# Designing a minibinder for a Bathyarchaeota transcriptional regulator

The target is a transcriptional regulator from Candidatus Bathyarchaeota, or possibly one domain of it.

Target sequence: MPEEGIILSEHKQRADIIRRLARIEGHVGGVKRMVEGDKDCPAILLQIAAVRAALGKVSQIILEDHIETCVVKAVKEGKEAEAVRELKEAIARFF

The site is mostly helical and mixes hydrophobic and charged side chains. The binder is a 74-residue minibinder with two helices joined by a loop.

Starting design: HLSKEEKESEEERKERKIKEILKLKKILNKLFDQVLEIEAKPGHENNKKLMKRIAKLKKMMRETLLQIIAILEA

A model of the two together, with the target as the first chain:
């Protein structure tokens, strides 16, 4: 069970992330077919922007879940150093 | 042997850390929402005002994450 307002929903969030990535994969396939079919450049670029926005949302969900996991590690398991290391790595890669 | 006062203070300190980190997480998520809202606009890359705002929001996000780290290290 989650501790005090920390949501232990990793299975639920993981499934949502996978579903979102599957939709993105299909969307990218659609963009590929637009290029193959000589669709207008502005139309293709609009779809590229939508794919990027969807990936951005996935990144937000992953980062939010990661912070919650690190807090649980630090508080419940006494693994503060591990949690700090992981958050520092996220900053280096994301920002 | 930790005194009773020291033991109670340690538990209160842990609870304050959790509450503060959860507040910072909410702030981070709101900042991220704002970045995503701008980045979803086609052509935002060509708007200097929007790009300056994204840079400011990302700086604030980095600062928020560093505050979370500081709490965990304390």
């Amino acid at each position: 069970m989650p501790e005090e307002g920390i949501i232990l929903s990793e299975h639920k969030q993981r499934a949502d992330i996978i579903r979102r990535l599957a939709r993105i994969e299909g969307h990218v396939g659609g963009v590929k077919r637009m290029v193959e079919g000589d669709k207008d450049c502005p139309a293709i670029l609009l779809q590229i922007a939508a794919v990027r926005a969807a990936l951005g949302k996935v990144s937000q969900i992953i980062l939010e879940d990661h912070i919650e996991t690190c807090v649980v590690k630090a508080v419940k398991e006494g693994k503060e150093a591990e949690a700090v290391r992981e958050l520092k790595e996220a900053i280096a890669r994301f920002f | 042997h930790l005194s009773k006062e020291e033991k109670e203070s340690e538990e209160e300190r842990k609870e304050r850390k959790i509450k503060e980190i959860l507040k910072l997480k909410k702030i981070l998520n709101k900042l991220f929402d704002q970045v995503l809202e701008i980045e979803a606009k086609p052509g935002h890359e060509n708007n200097k005002k929007l790009m300056k705002r994204i840079a400011k929001l990302k700086k604030m996000m980095r600062e928020t994450l560093l505050q979370i780290i500081a709490i965990l290290e304390a």

All structures and binding outcomes here are computed, not measured. Each round changes the template, meaning the best design so far, and is compared with it.

## 1. E73F

The E73F variant looks like a worse binder than the template in the prediction. On helix 2, Glu73 lies against the target's Val84 and forms a salt bridge with its Lys88. Phenylalanine keeps only the Val84 contact. A large nonpolar ring may be poorly suited to this spot beside a lysine.

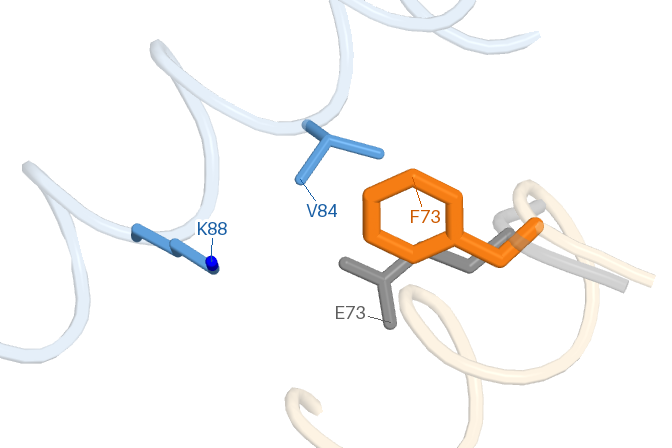
E73F beside the target's Val84 and Lys88, with the old side chain in gray, the new one in orange and target residues in blue. The close-ups each come from a single predicted structure, whose polar contacts are dashed; some don't hold up in repeat predictions, and the text doesn't count them.

## 2. N29Y, L36Y, L72Y

With N29Y, L36Y and L72Y, the binder is predicted to be far weaker than the template, and it cannot be placed reliably on the target. In the template, Asn29 makes a backbone hydrogen bond with the target's Gln60, Leu36 covers its Gly56, Lys57 and Gln60, and Leu72 grazes the patch around its Val84. The bulky tyrosines may crowd the interface, but their effects cannot be separated here.

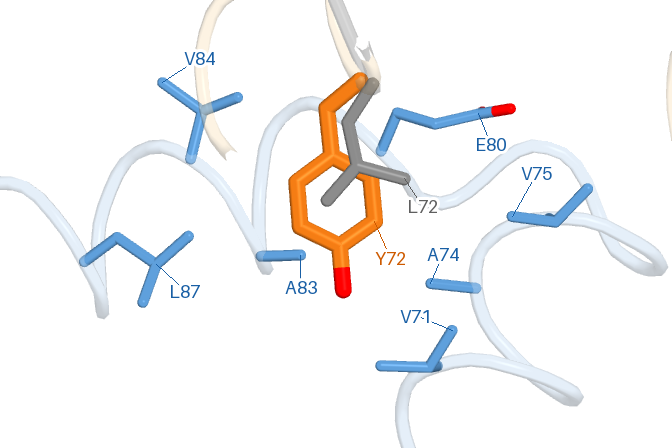
L72Y among target residues including Val71, Ala74, Val84 and Leu87.

## 3. I18L, R62N, I69M

In silico, I18L, R62N and I69M lower affinity relative to the template. On helix 1, Leu18 keeps the contact with the target's Val75. On helix 2, the shorter Asn62 hardly reaches the target's Ile91, while Met69 trades the target's Val84 for Ile91. The binder's Leu66 also leaves Ile91, and its Glu73 loses the salt bridge. Looser packing along helix 2 is a plausible cause.

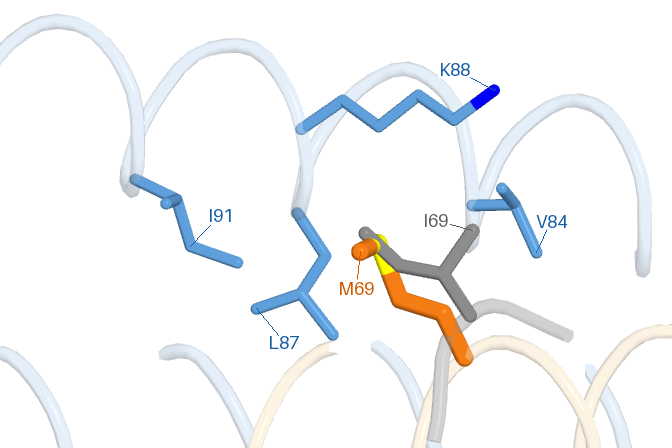
I69M with the target's Val84, Leu87, Lys88 and Ile91.

## 4. E45D, L65M, E73Q

Together, E45D, L65M and E73Q leave predicted binding about as it is. In the loop, the shorter Asp45 loses the salt bridge to the target's Arg52. Met65 stays on the target's Ile91 and Phe95, exchanging Ile67 for Leu87, and Gln73 keeps the target's Val84 without pairing with Lys88. Neither salt bridge seems essential, so lost charge pairing alone probably does not explain round 1.

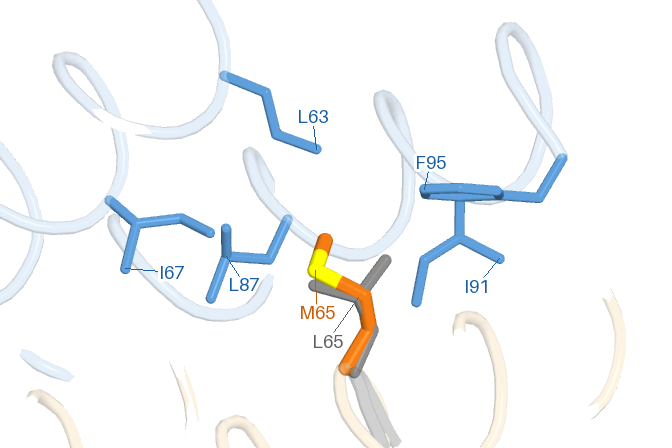
L65M near the target's Ile67, Leu87, Ile91 and Phe95.

## 5. I68R

With I68R, modelled binding deteriorates sharply versus the template. Ile68, on helix 2, sits lightly against the target's Ile67 and Leu87. Arginine forms a salt bridge with the target's Glu64, but the binder's Lys25 loses its own bridge to that residue, and Leu65 comes off the target's Ile67. The new charge apparently displaces an existing partner while disturbing a hydrophobic patch.

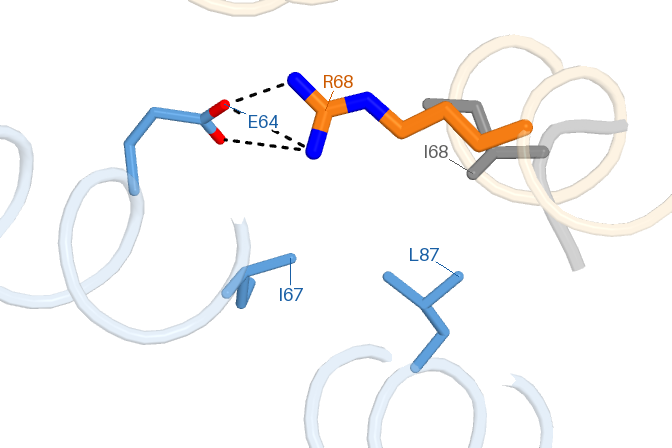
I68R with the target's Glu64, Ile67 and Leu87.

## 6. F32V, A40Q, E73D

The variant with F32V, A40Q and E73D looks like a much worse binder in the model. On helix 1, Phe32 spans the target's Ser59, Gln60, Leu63 and Phe94, whereas valine reaches only Gln60. Gln40 sits more firmly on the target's Ala53 than alanine does, and Asp73 loses the bridge to the target's Lys88. No single change can be blamed.

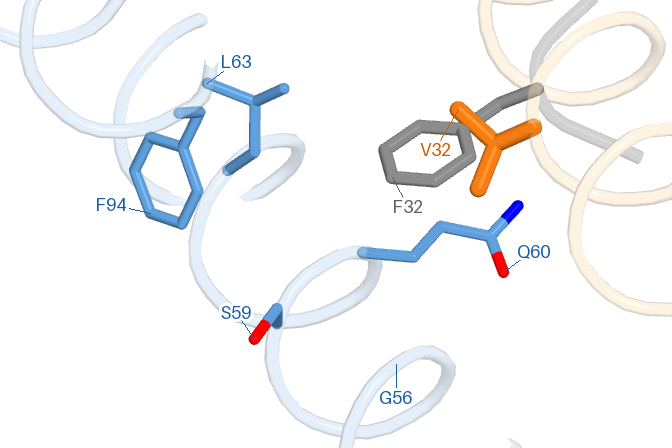
F32V facing the target's Ser59, Gln60, Leu63 and Phe94.

## 7. L36K, R62E, L65R

The binder carrying L36K, R62E and L65R is predicted to be far weaker, with no dependable placement on the target. Lys36 brings a positive charge to a position beside the target's Lys57. Glu62 reverses the charge of a residue resting on the target's Ile91, and Arg65 replaces a leucine lying on its Ile67, Ile91 and Phe95. Charge repulsion and burial of charge could both contribute.

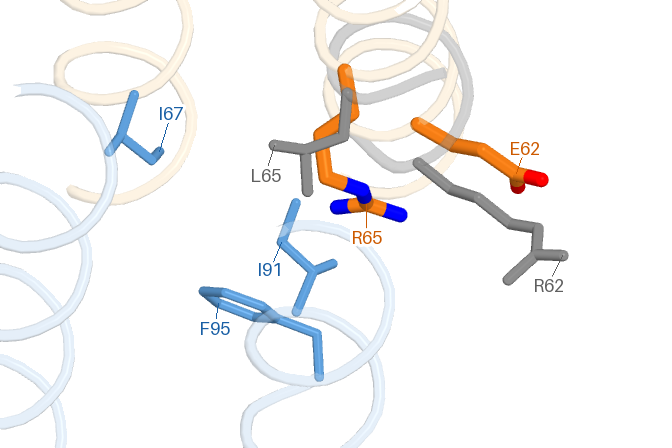
L65R and R62E by the target's Ile67, Ile91 and Phe95.

## 8. L72Y

In silico, L72Y alone causes a large decline in affinity. Where leucine makes only light contact, tyrosine presses on the target's Val71, Ala74 and Val84 and hydrogen-bonds to the backbone of its Cys70 and Val71. These added contacts do not explain the loss, though the ring may be too large for the space. This change could account for much of round 2.

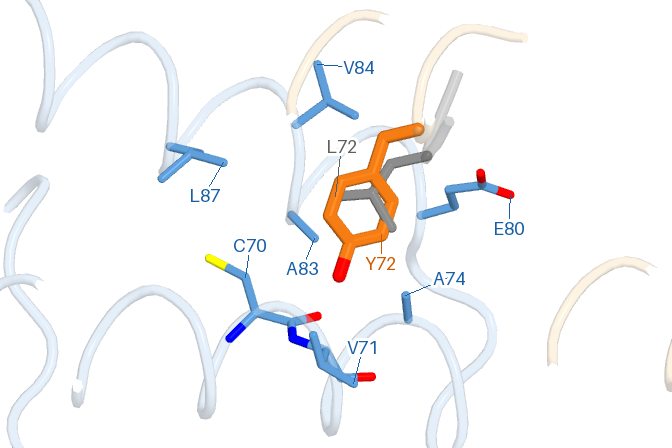
L72Y with target residues including Cys70, Val71, Ala74 and Val84.

## 9. F32L

The predicted effect of F32L is to weaken binding. Leucine keeps the target's Gln60 but gives up Ser59, Leu63 and Phe94. Elsewhere, the binder's Ile18 gains the target's Val72 and Lys76, while its Leu65 and Glu73 lose their hold on the target's Ile67 and Lys88. The cost may come from this wider shift as much as from the missing ring.

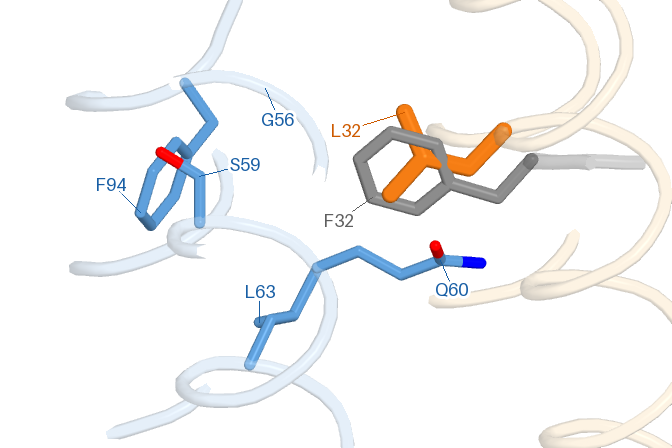
F32L opposite the target's Ser59, Gln60, Leu63 and Phe94.

## 10. F32W

With F32W, computed binding holds steady versus the template. Tryptophan retains the target's Ser59, Gln60 and Leu63 and meets Phe95 in place of Phe94. The binder's Lys14 and Lys17 pick up contacts with the target's Val75, Lys76 and Glu80, while Leu65 leaves the target's Ile67. A larger ring appears to fit without offering any advantage.

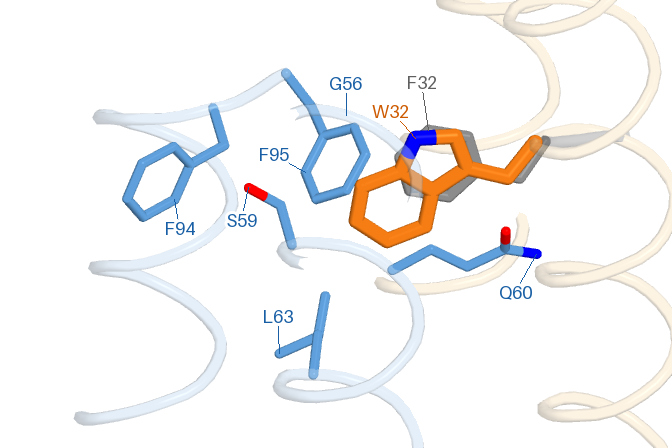
F32W with the target's Ser59, Gln60, Leu63, Phe94 and Phe95.

## 11. I21F

The I21F variant looks like a better binder in the prediction, and it becomes the template. On helix 1, Ile21 rests only on the target's Val71, while phenylalanine extends over Ile67 and Glu68 as well. The binder's Lys14 also hydrogen-bonds to the backbone of the target's Lys76, and its Lys17 pairs with the target's Glu80. Those lysine contacts bring no net gain in round 10, so the ring's broader coverage is the likelier cause.

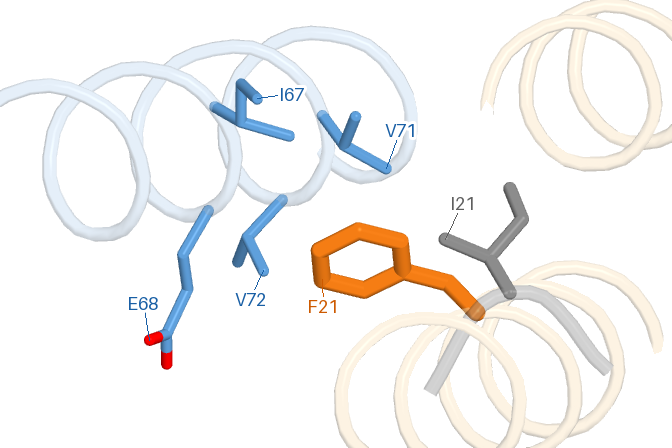
I21F against the target's Ile67, Glu68, Val71 and Val72.

## 12. N29R, L36A, L72K

With N29R, L36A and L72K, the binder is expected to be far weaker than the new template, and its position on the target is uncertain. Arg29 replaces an asparagine now hydrogen-bonded to the target's Glu64, and Ala36 removes most of the side chain covering its Gly56 and Lys57. Lys72 puts a charge where leucine meets the target's Val71, Ala83 and Val84. Either leucine's loss could matter, but neither is isolated.

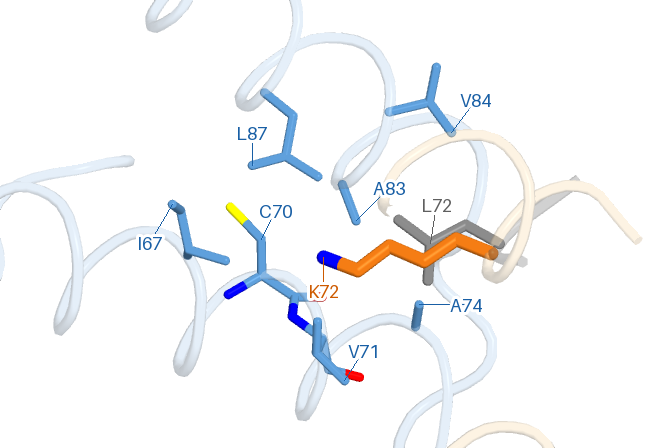
L72K among target residues including Val71, Ala83, Val84 and Leu87.

## 13. F21W, L28F, F32K

In silico, affinity declines with F21W, L28F and F32K. Trp21 covers the same target residues as phenylalanine. Nearby on helix 1, Phe28 reaches the target's Leu63, Ile67 and Phe95, while Lys32 keeps Gln60 but loses Phe95. The binder's Lys14, Lys17 and Ile18 lose contacts with the target's Lys76 and Glu80, suggesting that the added bulk may shift helix 1.

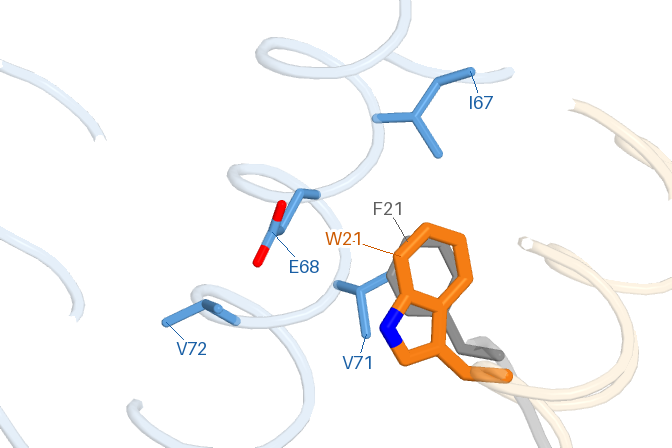
F21W over the target's Ile67, Glu68, Val71 and Val72.

## 14. E5K, F32A, E73Q

The combination of E5K, F32A and E73Q leaves predicted binding essentially unchanged. Position 5 has no lasting target contact with either side chain, and Gln73 stays on the target's Val84. Ala32 keeps the target's Gln60 and loses Phe95. The ring at position 32 seems dispensable in this template, perhaps because it already covers less of the target than in the starting design.

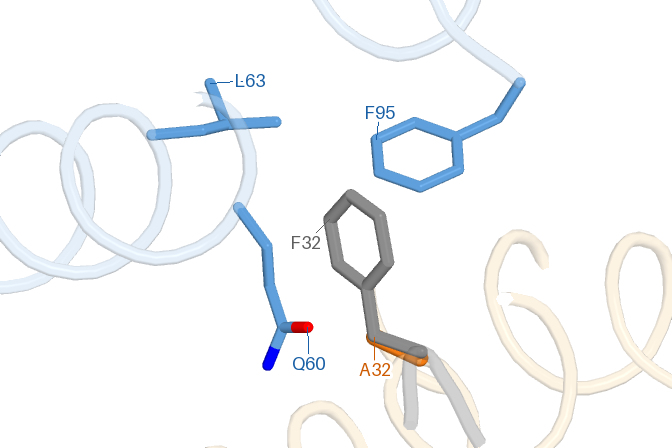
F32A near the target's Gln60, Leu63 and Phe95.

## 15. K17M, D33G, I69A

With K17M, D33G and I69A, modelled binding falls below the template's. Met17 loses the target's Val75 and the salt bridge to its Glu80. Gly33 gives up both a salt bridge to the target's Lys57 and a hydrogen bond to its Gln60. Ala69 keeps the target's Leu87 but not Val84 or Lys88. Each change removes interactions, so the cost may be shared.

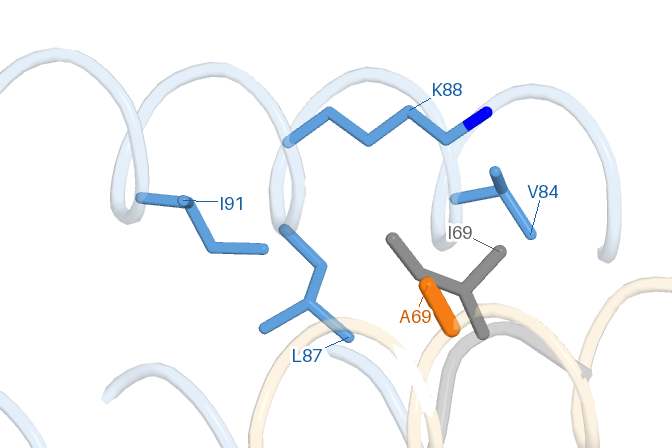
I69A facing the target's Val84, Leu87, Lys88 and Ile91.

## 16. L28T, F32H, L65A

The variant with L28T, F32H and L65A looks neither better nor worse than the template in the prediction. Thr28 remains peripheral, brushing the target's Phe95 instead of Ile67, and His32 keeps only the target's Gln60. Ala65 still meets the target's Ile91 and Phe95, suggesting that helix 2 lies close enough for a small nonpolar residue to serve.

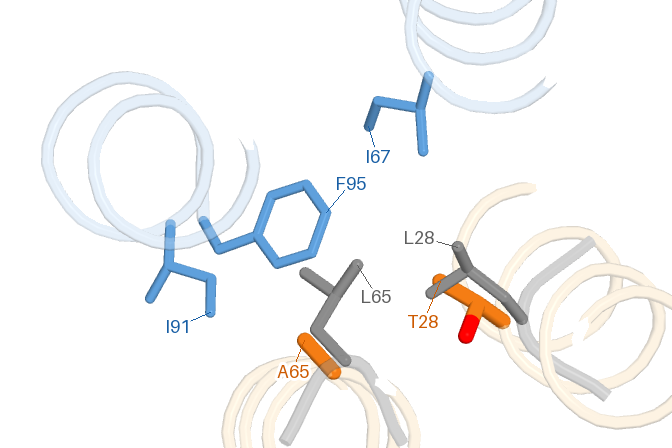
L65A and L28T with the target's Ile67, Ile91 and Phe95.

## 17. N29S, F32G, L66Y

The binder with N29S, F32G and L66Y is predicted to be stronger, and these changes all carry into the template. Ser29 loses the hydrogen bond to the target's Glu64, and Gly32 leaves its Phe95 and only skims Gln60. On helix 2, Tyr66 rests on the target's Ile91, as leucine does. The contacts do not explain the gain. Less bulk may let the helices settle better, but no change can be credited alone.

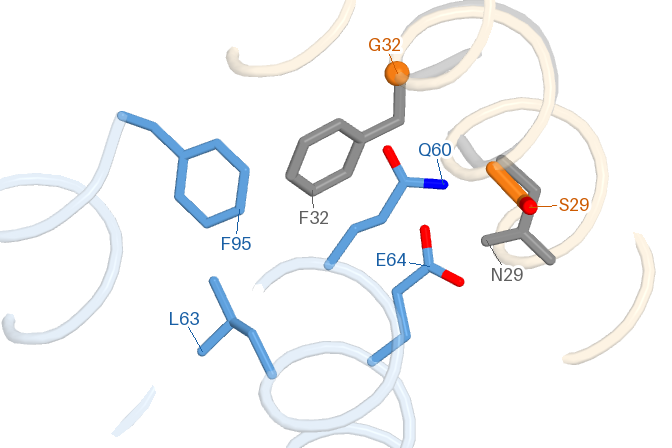
N29S and F32G opposite the target's Gln60, Leu63, Glu64 and Phe95.

## 18. D33N, Q34E, E73N

In silico, affinity with D33N, Q34E and E73N is on par with the template's. Asn33 replaces the salt bridge to the target's Lys57 with a hydrogen bond and keeps the bond to its Gln60. Position 34 still makes no consistent contact, and Asn73 draws back from the target's Val84. Hydrogen bonding without a charge appears sufficient at position 33.

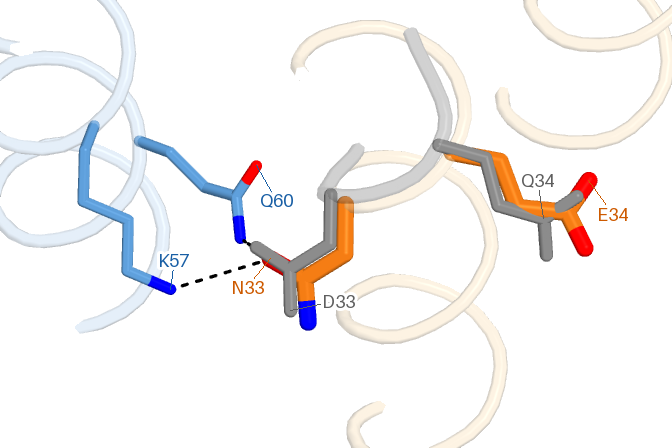
D33N and Q34E near the target's Lys57 and Gln60.

## 19. K14S, S29G, I69L

Together, K14S, S29G and I69L greatly weaken predicted binding. Ser14 loses the packing and backbone hydrogen bond with the target's Lys76 and hardly reaches its Val75. Gly29 makes a backbone hydrogen bond with the target's Gln60. Leu69 keeps isoleucine's partners and adds the target's Ile91, but the binder's Arg62 loses Ile91 and its bond to the target's Phe95 backbone. Both helices may be seated less well.

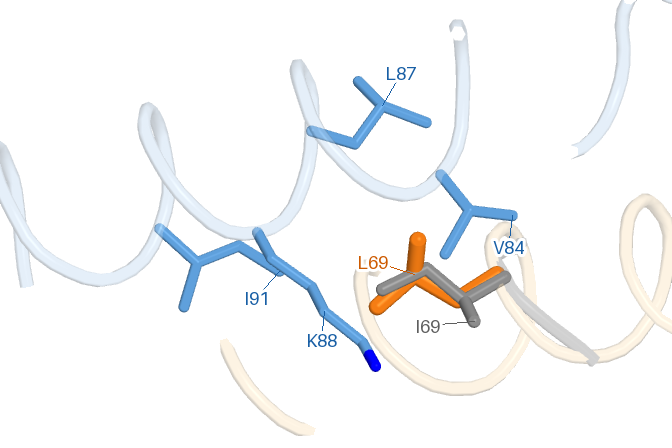
I69L with the target's Val84, Leu87, Lys88 and Ile91.

## The best design

The best design comes from round 17 and carries I21F, N29S, F32G and L66Y. It is predicted to bind better than the starting design, with a confidently modelled interface.

Final sequence: HLSKEEKESEEERKERKIKEFLKLKKILSKLGDQVLEIEAKPGHENNKKLMKRIAKLKKMMRETLYQIIAILEA

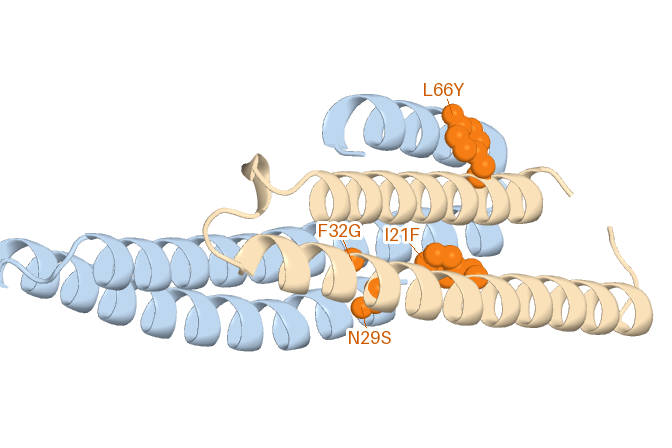
The final complex, with the target in pale blue, the binder in pale orange and side chains that differ from the start as orange spheres.

## What this target wants from a binder

On helix 1, the predictions favor phenylalanine at position 21, spread over the target's Ile67, Glu68 and Val71, the only gain traced to a single change. Around it, the binder's Lys14, Lys17 and Ile18 hold the target's Val75 region, and Lys25 pairs with the target's Glu68. Position 33 suits aspartate or asparagine, facing the target's Lys57 and Gln60. Position 32 follows no simple size rule: leucine hurts in the starting design, yet alanine and glycine appear in later designs that match or beat their template.

On helix 2, the predictions favor nonpolar packing against the target's Val84, Leu87, Ile91 and Phe95. The binder's Ile69 and Leu72 are worth keeping, as is Leu36 on helix 1, since every variant replacing them fares worse, although mostly alongside other changes. The same caveat applies to Arg62, which lies on the target's Ile91 and bonds to its Phe95 backbone. Position 65 accepts leucine, methionine or alanine, position 66 takes leucine or tyrosine, and position 73 tolerates glutamate, glutamine or asparagine.

The clearest things to avoid are arginine at 68, tyrosine at 72 and phenylalanine at 73, each predicted to weaken binding on its own. Charges at 36, 65 or 72 are also suspect. An added salt bridge or hydrogen bond seems to be worth little here if the side chain that makes it does not fit its surroundings.